A nanobody against a VapC family toxin

The target, a type II toxin-antitoxin system VapC family toxin from a Ktedonobacteraceae bacterium: MNNIVVVDTSVVVKWIVTVSDSDIARALLAEWTNKNVRMLAPTLLVYEAVNSLYKYIRAGQMPLEDAELGLRKVIFPLVTLDNSKEPSFSLRTIALASQFHLPATYDAHYLALAEREGCELWTADT

The starting nanobody: EVQLVESGGGLVQAGGSLRLSCVASGIIIDDNFMAWYRQPPGNERDWVATIIAKFEYYADSVKGRFTVSRDNAKNTLYLQMNSLEPEDTATYYCWDLKYQIWGQGTLVTVSS

The predicted pose of the binder on its target:
Amino acid sequence: MNNIVVVDTSVVVKWIVTVSDSDIARALLAEWTNKNVRMLAPTLLVYEAVNSLYKYIRAGQMPLEDAELGLRKVIFPLVTLDNSKEPSFSLRTIALASQFHLPATYDAHYLALAEREGCELWTADT
Amino acid sequence: EVQLVESGGGLVQAGGSLRLSCVASGIIIDDNFMAWYRQPPGNERDWVATIIAKFEYYADSVKGRFTVSRDNAKNTLYLQMNSLEPEDTATYYCWDLKYQIWGQGTLVTVSS
Repeated sequence: MNNIVVVDTSVVVKWIVTVSDSDIARALLAEWTNKNVRMLAPTLLVYEAVNSLYKYIRAGQMPLEDAELGLRKVIFPLVTLDNSKEPSFSLRTIALASQFHLPATYDAHYLALAEREGCELWTADT
Repeated sequence: EVQLVESGGGLVQAGGSLRLSCVASGIIIDDNFMAWYRQPPGNERDWVATIIAKFEYYADSVKGRFTVSRDNAKNTLYLQMNSLEPEDTATYYCWDLKYQIWGQGTLVTVSS
């Protein structure tokens, strides 16, 4: 079984956006690709990444062309999207959100995936 | 035959500059994920810089001094190395993720 990490939106958008802690996210990308680490995320990543990049565009921190190029050439080619629709995964996601008293289940999808795969979840969120 | 060939290494004084080239043959490098690594004498291979399409990524030790670029018309990857320090002495390799191939390396020696 290859080395696997789960990555969330906060990490992957920093591969293509330049903000104060992007250097850490970009160094991790280089390390993971060099060591053939498989970068995994739930399909929720697609919606969250697009929304997050749009916020950077509105804030004047990124041109639209760079967001398109970054999604097409960096994020989507490098991240494997998990498309499991097993009810047990959804129920575990709800259980984790409840256990940690989360206001919504979005973060819990990433946690549940990392738990299922027995791997680390990497996030740049506090 | 698919290969990457580095050139441009040599002996340079501290504070000097060198430009390394990595010419690809048998493949088209386009927007590929390509990287420069270096292996100092007696040490492991370290990451230096990566380019994916227009996005450039640098190790902390070289940021601000090194610039990675490519010329698709010449099917060539470059590493511009400025403000060289003795610690930059190493054999430099280029690498392509898509084809998972390494070049043979080019030696850079930085004297004090």

The site is a helical surface of the toxin, where nonpolar residues such as Trp15, Ile16, Leu69, Val74 and Leu78 lie among the charged Asp23, Arg26, Asp66 and Lys73 and the polar Thr33 and Asn34. The nanobody meets it with both loop and framework residues. All structures and effects on binding described here are computed, not measured. Numbering is sequential along each chain, with no antibody scheme. Every mutation is in the nanobody and is judged against the working design, the best so far.

The first trial is D31E/K54G. Asp31 in CDR1 forms a salt bridge with the toxin's Lys73, while Lys54 in CDR2 forms one with its Asp66 and lies against its Leu69. Predicted binding is weaker, and the variant cannot be placed reliably. Glycine gives up a charge pair and glutamate lengthens the other, so either may be responsible.

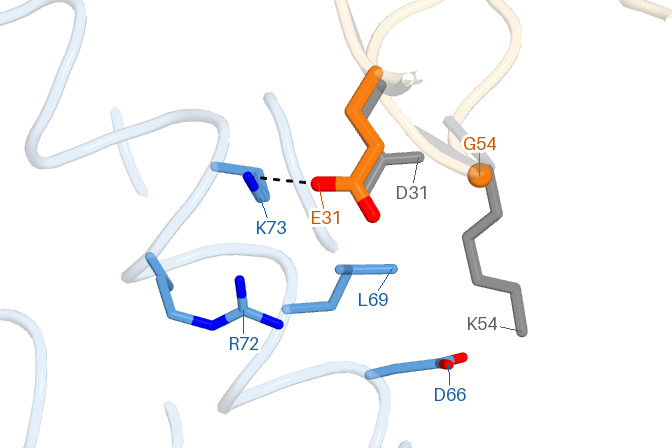
D31E/K54G near the toxin's Asp66, Leu69 and Lys73, with old side chains gray, new ones orange and target residues blue. Throughout, dashed lines are the polar contacts of just the one model drawn; the description keeps to bonds found in a majority of the models.

Y57N replaces a CDR2 tyrosine that rests against the toxin's Trp15 and Arg26 and hydrogen-bonds to the Trp15 backbone. The result is a predicted loss, with an uncertain binding geometry. Asparagine can form hydrogen bonds, but probably lacks the reach and broad face of the ring.

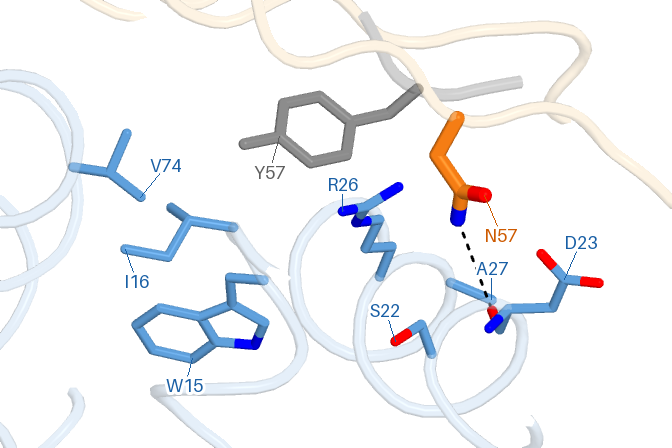
Y57N beside the toxin's Trp15, Ile16 and Arg26.

D31E/Y57K alters both the partner of the toxin's Lys73 and the ring against its Trp15 and Arg26. The pair is expected to hurt badly, and no dependable arrangement emerges. Lysine would bring a positive charge close to Arg26, though the glutamate may share the blame.

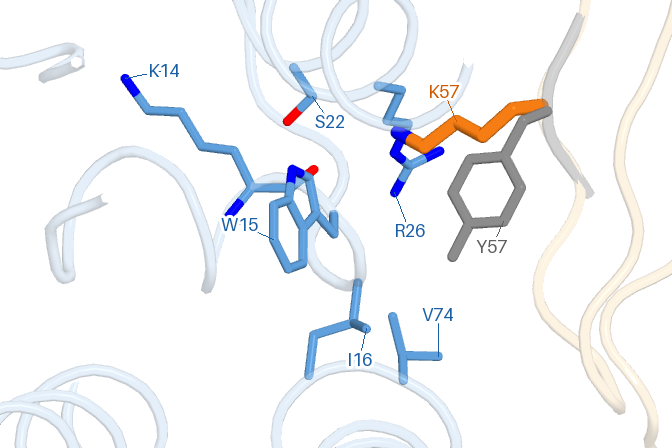
Y57K, laid onto the earlier design's pose, near the toxin's Trp15 and Arg26.

Y57F/Q100K removes the hydroxyl from the same ring and replaces a CDR3 glutamine that grazes the toxin's Asn36. The variant is predicted to bind more tightly and becomes the working design. Phe57 keeps Trp15 and Arg26 and adds the toxin's Leu29, while Lys100 hydrogen-bonds to Asn36. Elsewhere, the nanobody's Phe33 reaches Leu29, its Trp95 meets Asn34, and its Tyr37 bonds to the backbone of the toxin's Ala30. The hydrogen bond from position 57 appears dispensable, but the credit cannot be divided between the mutations.

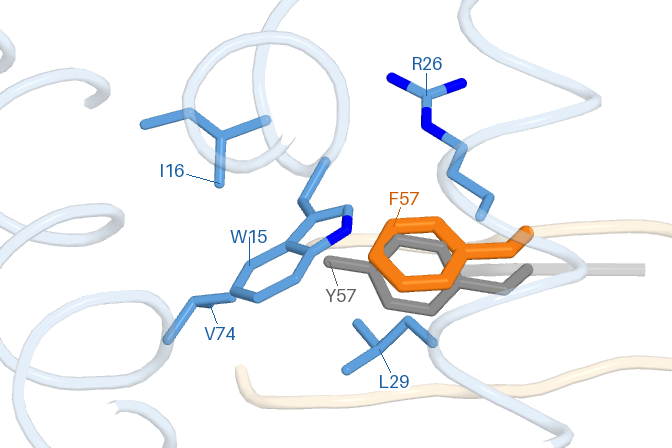
Y57F among the toxin's Trp15, Arg26 and Leu29.

T50E/A53V changes Thr50, which brushes the toxin's Ala30, and Ala53, which sits against its Leu69 and Lys73. A large predicted loss follows. Glu50 now presses on Ala30 and Val53 keeps alanine's partners, but the nanobody's Lys54 loses Leu69. A charge beside a nonpolar residue, or crowding by the branched valine, could explain it.

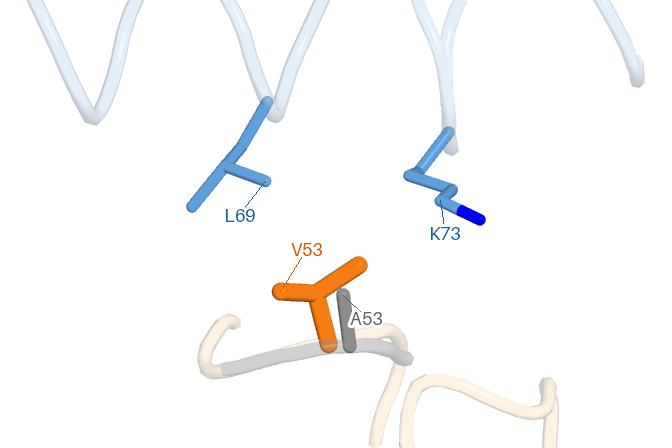
A53V against the toxin's Leu69 and Lys73.

In CDR3, W95A/L97Y replaces Trp95, which covers the toxin's Thr33 and Asn34, and Leu97, which also touches Thr33. This variant is predicted to bind more weakly. Tyr97 retains Thr33, but Ala95 makes no lasting contact, and the nanobody's Phe33, Lys100 and Trp102 each lose an interaction. Removing the large indole may loosen this edge of the interface, although the trial does not isolate it.

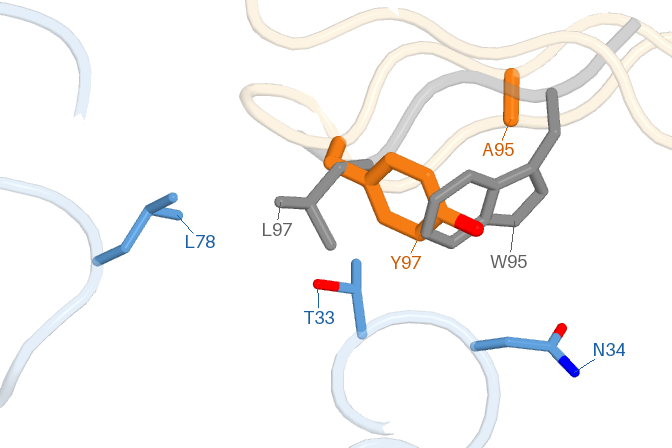
W95A/L97Y near the toxin's Thr33, Asn34 and Leu78.

L97T, on its own, replaces the leucine against the toxin's Thr33. Predicted binding is much weaker. Thr97 falls out of steady contact, and the nanobody's Trp95 loses both Thr33 and Asn34. Position 97 seems to need enough bulk to reach the target and support its neighbour.

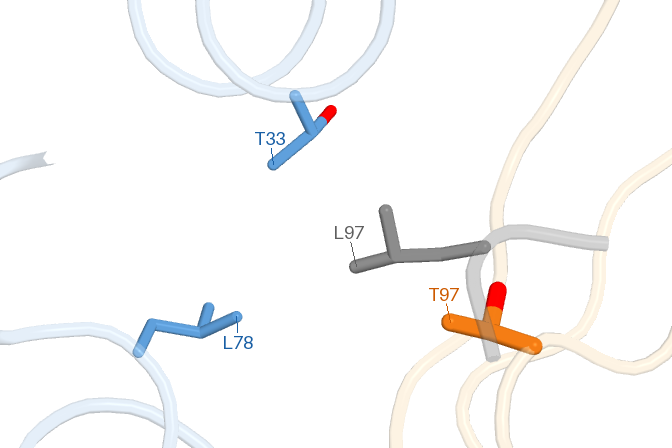
L97T near the toxin's Thr33 and Leu78.

F55Y/F57Q changes both CDR2 phenylalanines. Phe55 nestles among the toxin's Ile16, Leu69, Gly70 and Val74, and Phe57 meets its Trp15, Arg26 and Leu29. The predicted loss is large, and the nanobody's placement becomes doubtful. A hydroxyl may fit poorly in the nonpolar hollow, while glutamine, like the earlier asparagine and lysine, leaves position 57 without a ring.

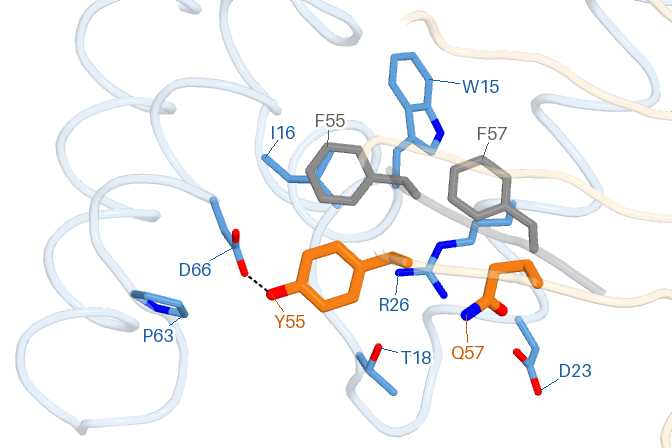
F55Y/F57Q near the toxin's Trp15, Ile16 and Arg26.

K54Y replaces the lysine that pairs with the toxin's Asp66 and leans on its Leu69. The mutation is expected to hurt. Tyr54 keeps Leu69 and hydrogen-bonds to Asp66, which the nanobody's Phe55 now also touches. A neutral hydrogen bond is apparently a poor exchange for the salt bridge.

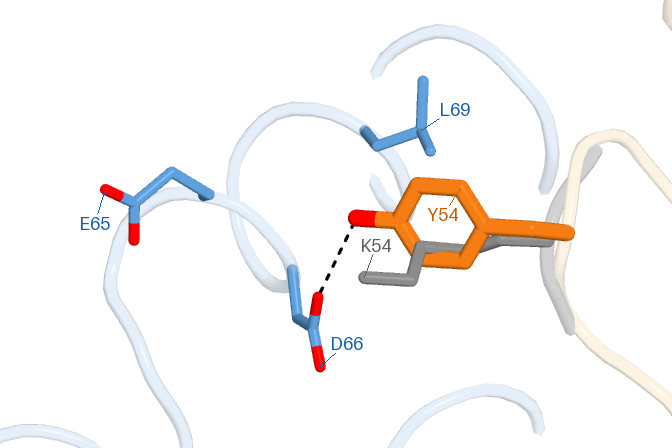
K54Y beside the toxin's Glu65, Asp66 and Leu69.

W95E/K100N replaces the tryptophan over the toxin's Thr33 and Asn34 and the lysine bonded to its Asn36. The variant is predicted to bind far more weakly and has no trustworthy pose. Both variants lacking Trp95 fare poorly, which suggests a role for its broad surface, but each carries another mutation.

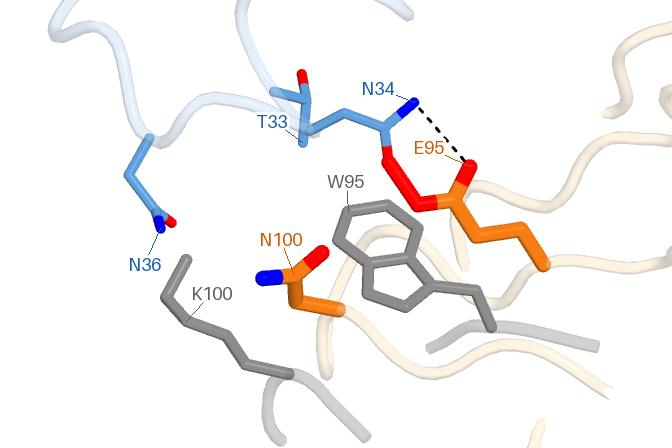
W95E/K100N near the toxin's Thr33, Asn34 and Asn36.

A53I enlarges the alanine against the toxin's Leu69 and Lys73. This brings a large predicted loss and leaves the binding mode unresolved. Together with the valine variant, it suggests that there is room here for a methyl group but not a branched side chain.

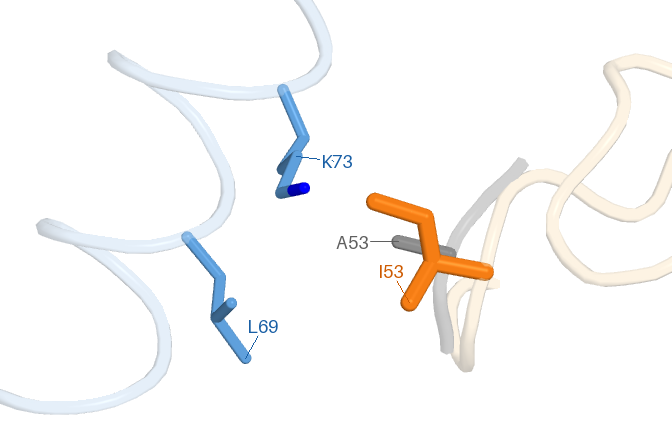
A53I beside the toxin's Leu69 and Lys73.

F33L replaces the CDR1 ring that touches the toxin's Leu29, Thr33 and Leu78. Predicted binding is stronger, and the mutation joins the working design. Leu33 keeps only Thr33, so the contacts do not explain the gain. A somewhat smaller side chain may simply fit more easily.

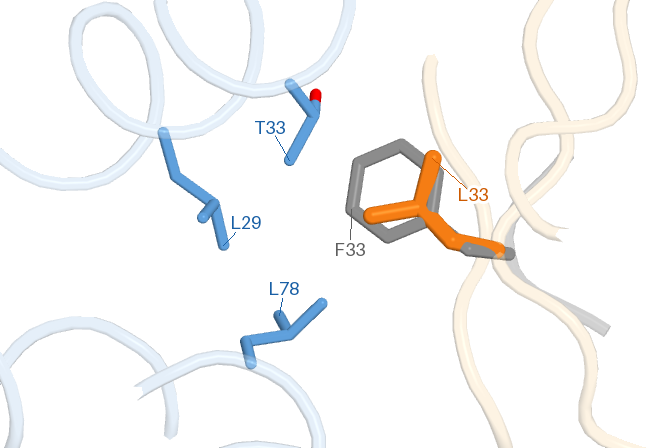
F33L near the toxin's Leu29, Thr33 and Leu78.

L33A shortens that leucine, which rests on the toxin's Thr33. The change is expected to hurt considerably. Ala33 has no persistent partner, although the nanobody's Ile52 picks up the toxin's Lys73. Alanine probably leaves a gap that leucine fills.

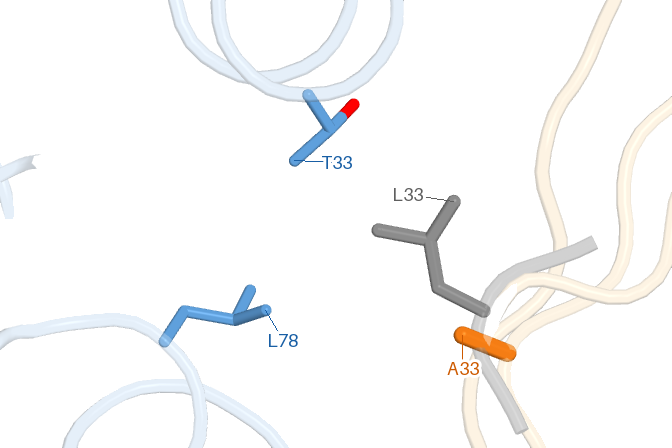
L33A near the toxin's Thr33 and Leu78.

D31Q replaces the aspartate paired with the toxin's Lys73. The outcome is a predicted loss. Gln31 only skims Leu69 and Lys73, apparently giving up the salt bridge without close packing in return.

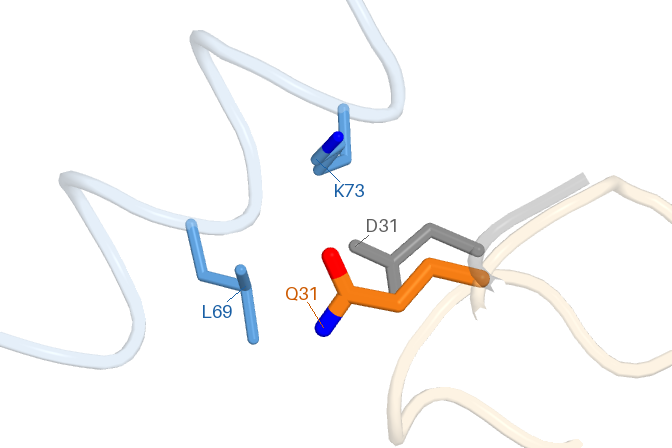
D31Q near the toxin's Leu69 and Lys73.

L97Y/K100S changes the leucine on the toxin's Thr33 and the lysine bonded to its Asn36. There is a predicted gain, and both mutations enter the working design. Tyr97 spans Thr33 and the toxin's Leu78, while Ser100 has no stable contact. The wider reach of the ring is a plausible cause, though it is not isolated. This also suggests that the earlier loss with Tyr97 came from the accompanying W95A.

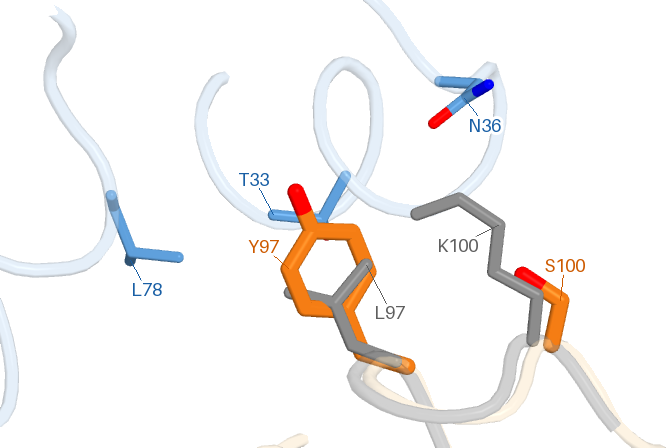
L97Y/K100S near the toxin's Thr33, Asn36 and Leu78.

D31K reverses the charge that pairs with the toxin's Lys73. The variant is predicted to bind much more weakly. Lys31 still touches Lys73, so repulsion probably replaces attraction.

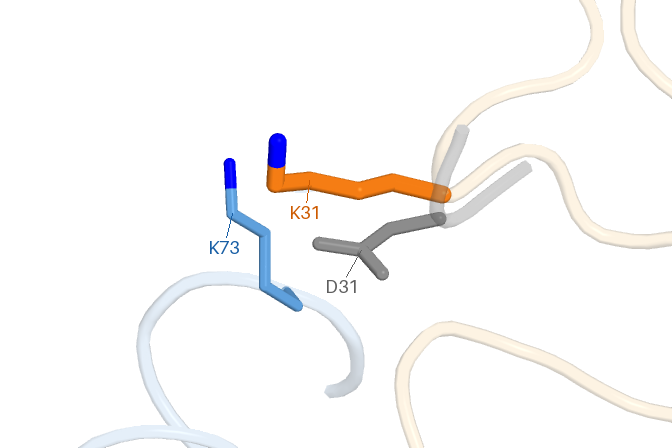
D31K beside the toxin's Lys73.

L33T/F55L replaces Leu33, now touching the toxin's Thr33 and Leu78, and Phe55, set among its Ile16, Leu69, Gly70 and Val74. Predicted binding is far weaker. The nanobody shifts, with Leu55 moving to the toxin's Arg26 and the new threonine making only glancing contacts. The nanobody's Asp30 takes over the Lys73 salt bridge from Asp31, and its Tyr37 and Trp47 lose contacts. Phe55 may anchor the pose, but the smaller residue at 33 could also contribute.

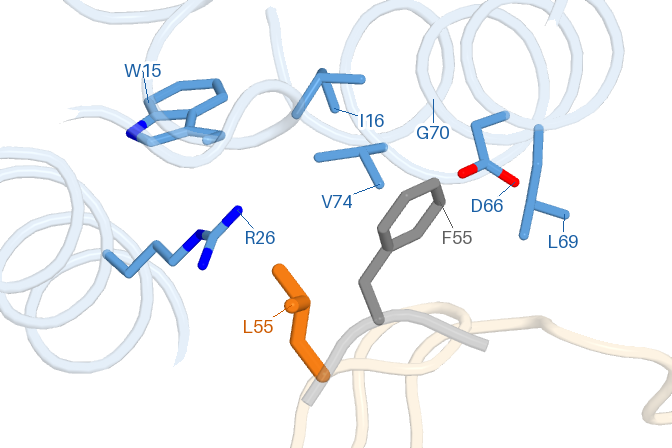
F55L with the toxin's Ile16, Arg26, Leu69, Gly70 and Val74.

D31F puts a ring in place of the aspartate paired with the toxin's Lys73. Predicted binding is essentially unchanged, and the working design keeps Asp31. Phe31 lies against Leu69 and Lys73, so nonpolar packing seems to repay the lost salt bridge, as glutamine's light touch does not.

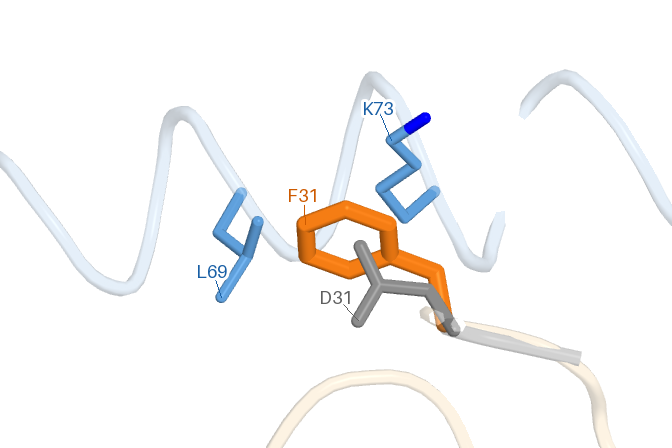
D31F against the toxin's Leu69 and Lys73.

L33H replaces the leucine against the toxin's Thr33 and Leu78. It makes little predicted difference and is not carried forward. His33 keeps both partners, suggesting that size matters more here than strictly nonpolar character.

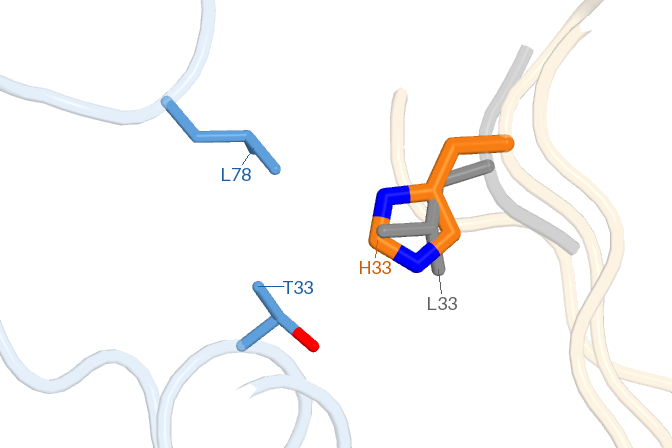
L33H beside the toxin's Thr33 and Leu78.

The best design overall carries F33L/Y57F/L97Y/Q100S relative to the start. It has a confidently modelled interface and much stronger predicted binding. Its sequence is: EVQLVESGGGLVQAGGSLRLSCVASGIIIDDNLMAWYRQPPGNERDWVATIIAKFEFYADSVKGRFTVSRDNAKNTLYLQMNSLEPEDTATYYCWDYKYSIWGQGTLVTVSS

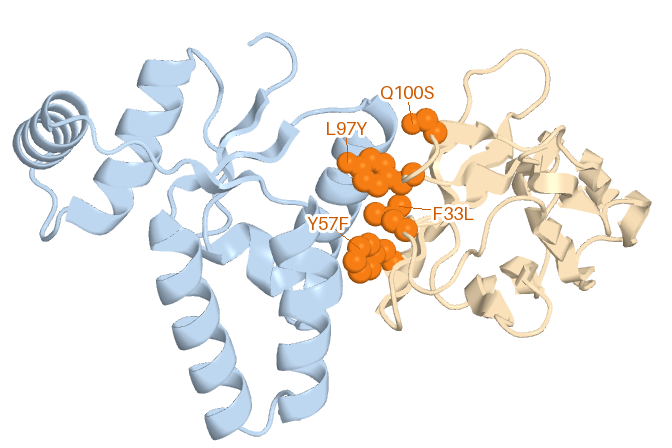
The final complex, with the toxin pale blue, the nanobody pale orange and side chains that differ from the start as orange spheres.

Against this toxin, the predictions favor aromatic packing flanked by complementary charges. In CDR2, they favor Phe55 in the hollow of the toxin's Ile16, Leu69, Gly70 and Val74, a ring at 57 against its Trp15 and Arg26, a small Ala53, and Lys54 opposite its Asp66. Position 31 does best with aspartate to pair with the toxin's Lys73, or phenylalanine to lie against it. Around the toxin's Thr33, Asn34 and Leu78, the preference is for a medium-sized leucine or histidine at 33, with bulky Trp95 and Tyr97. The support for Phe55 and Trp95 comes only from combined mutations, and position 100 appears not to need a contact. The framework's Tyr37, Trp47 and Lys63 also meet the target but remain untested. The predictions disfavor a positive charge or glutamine at 31, branching at 53, an uncharged residue at 54, loss of the ring at 57, and small side chains at 33 or 97.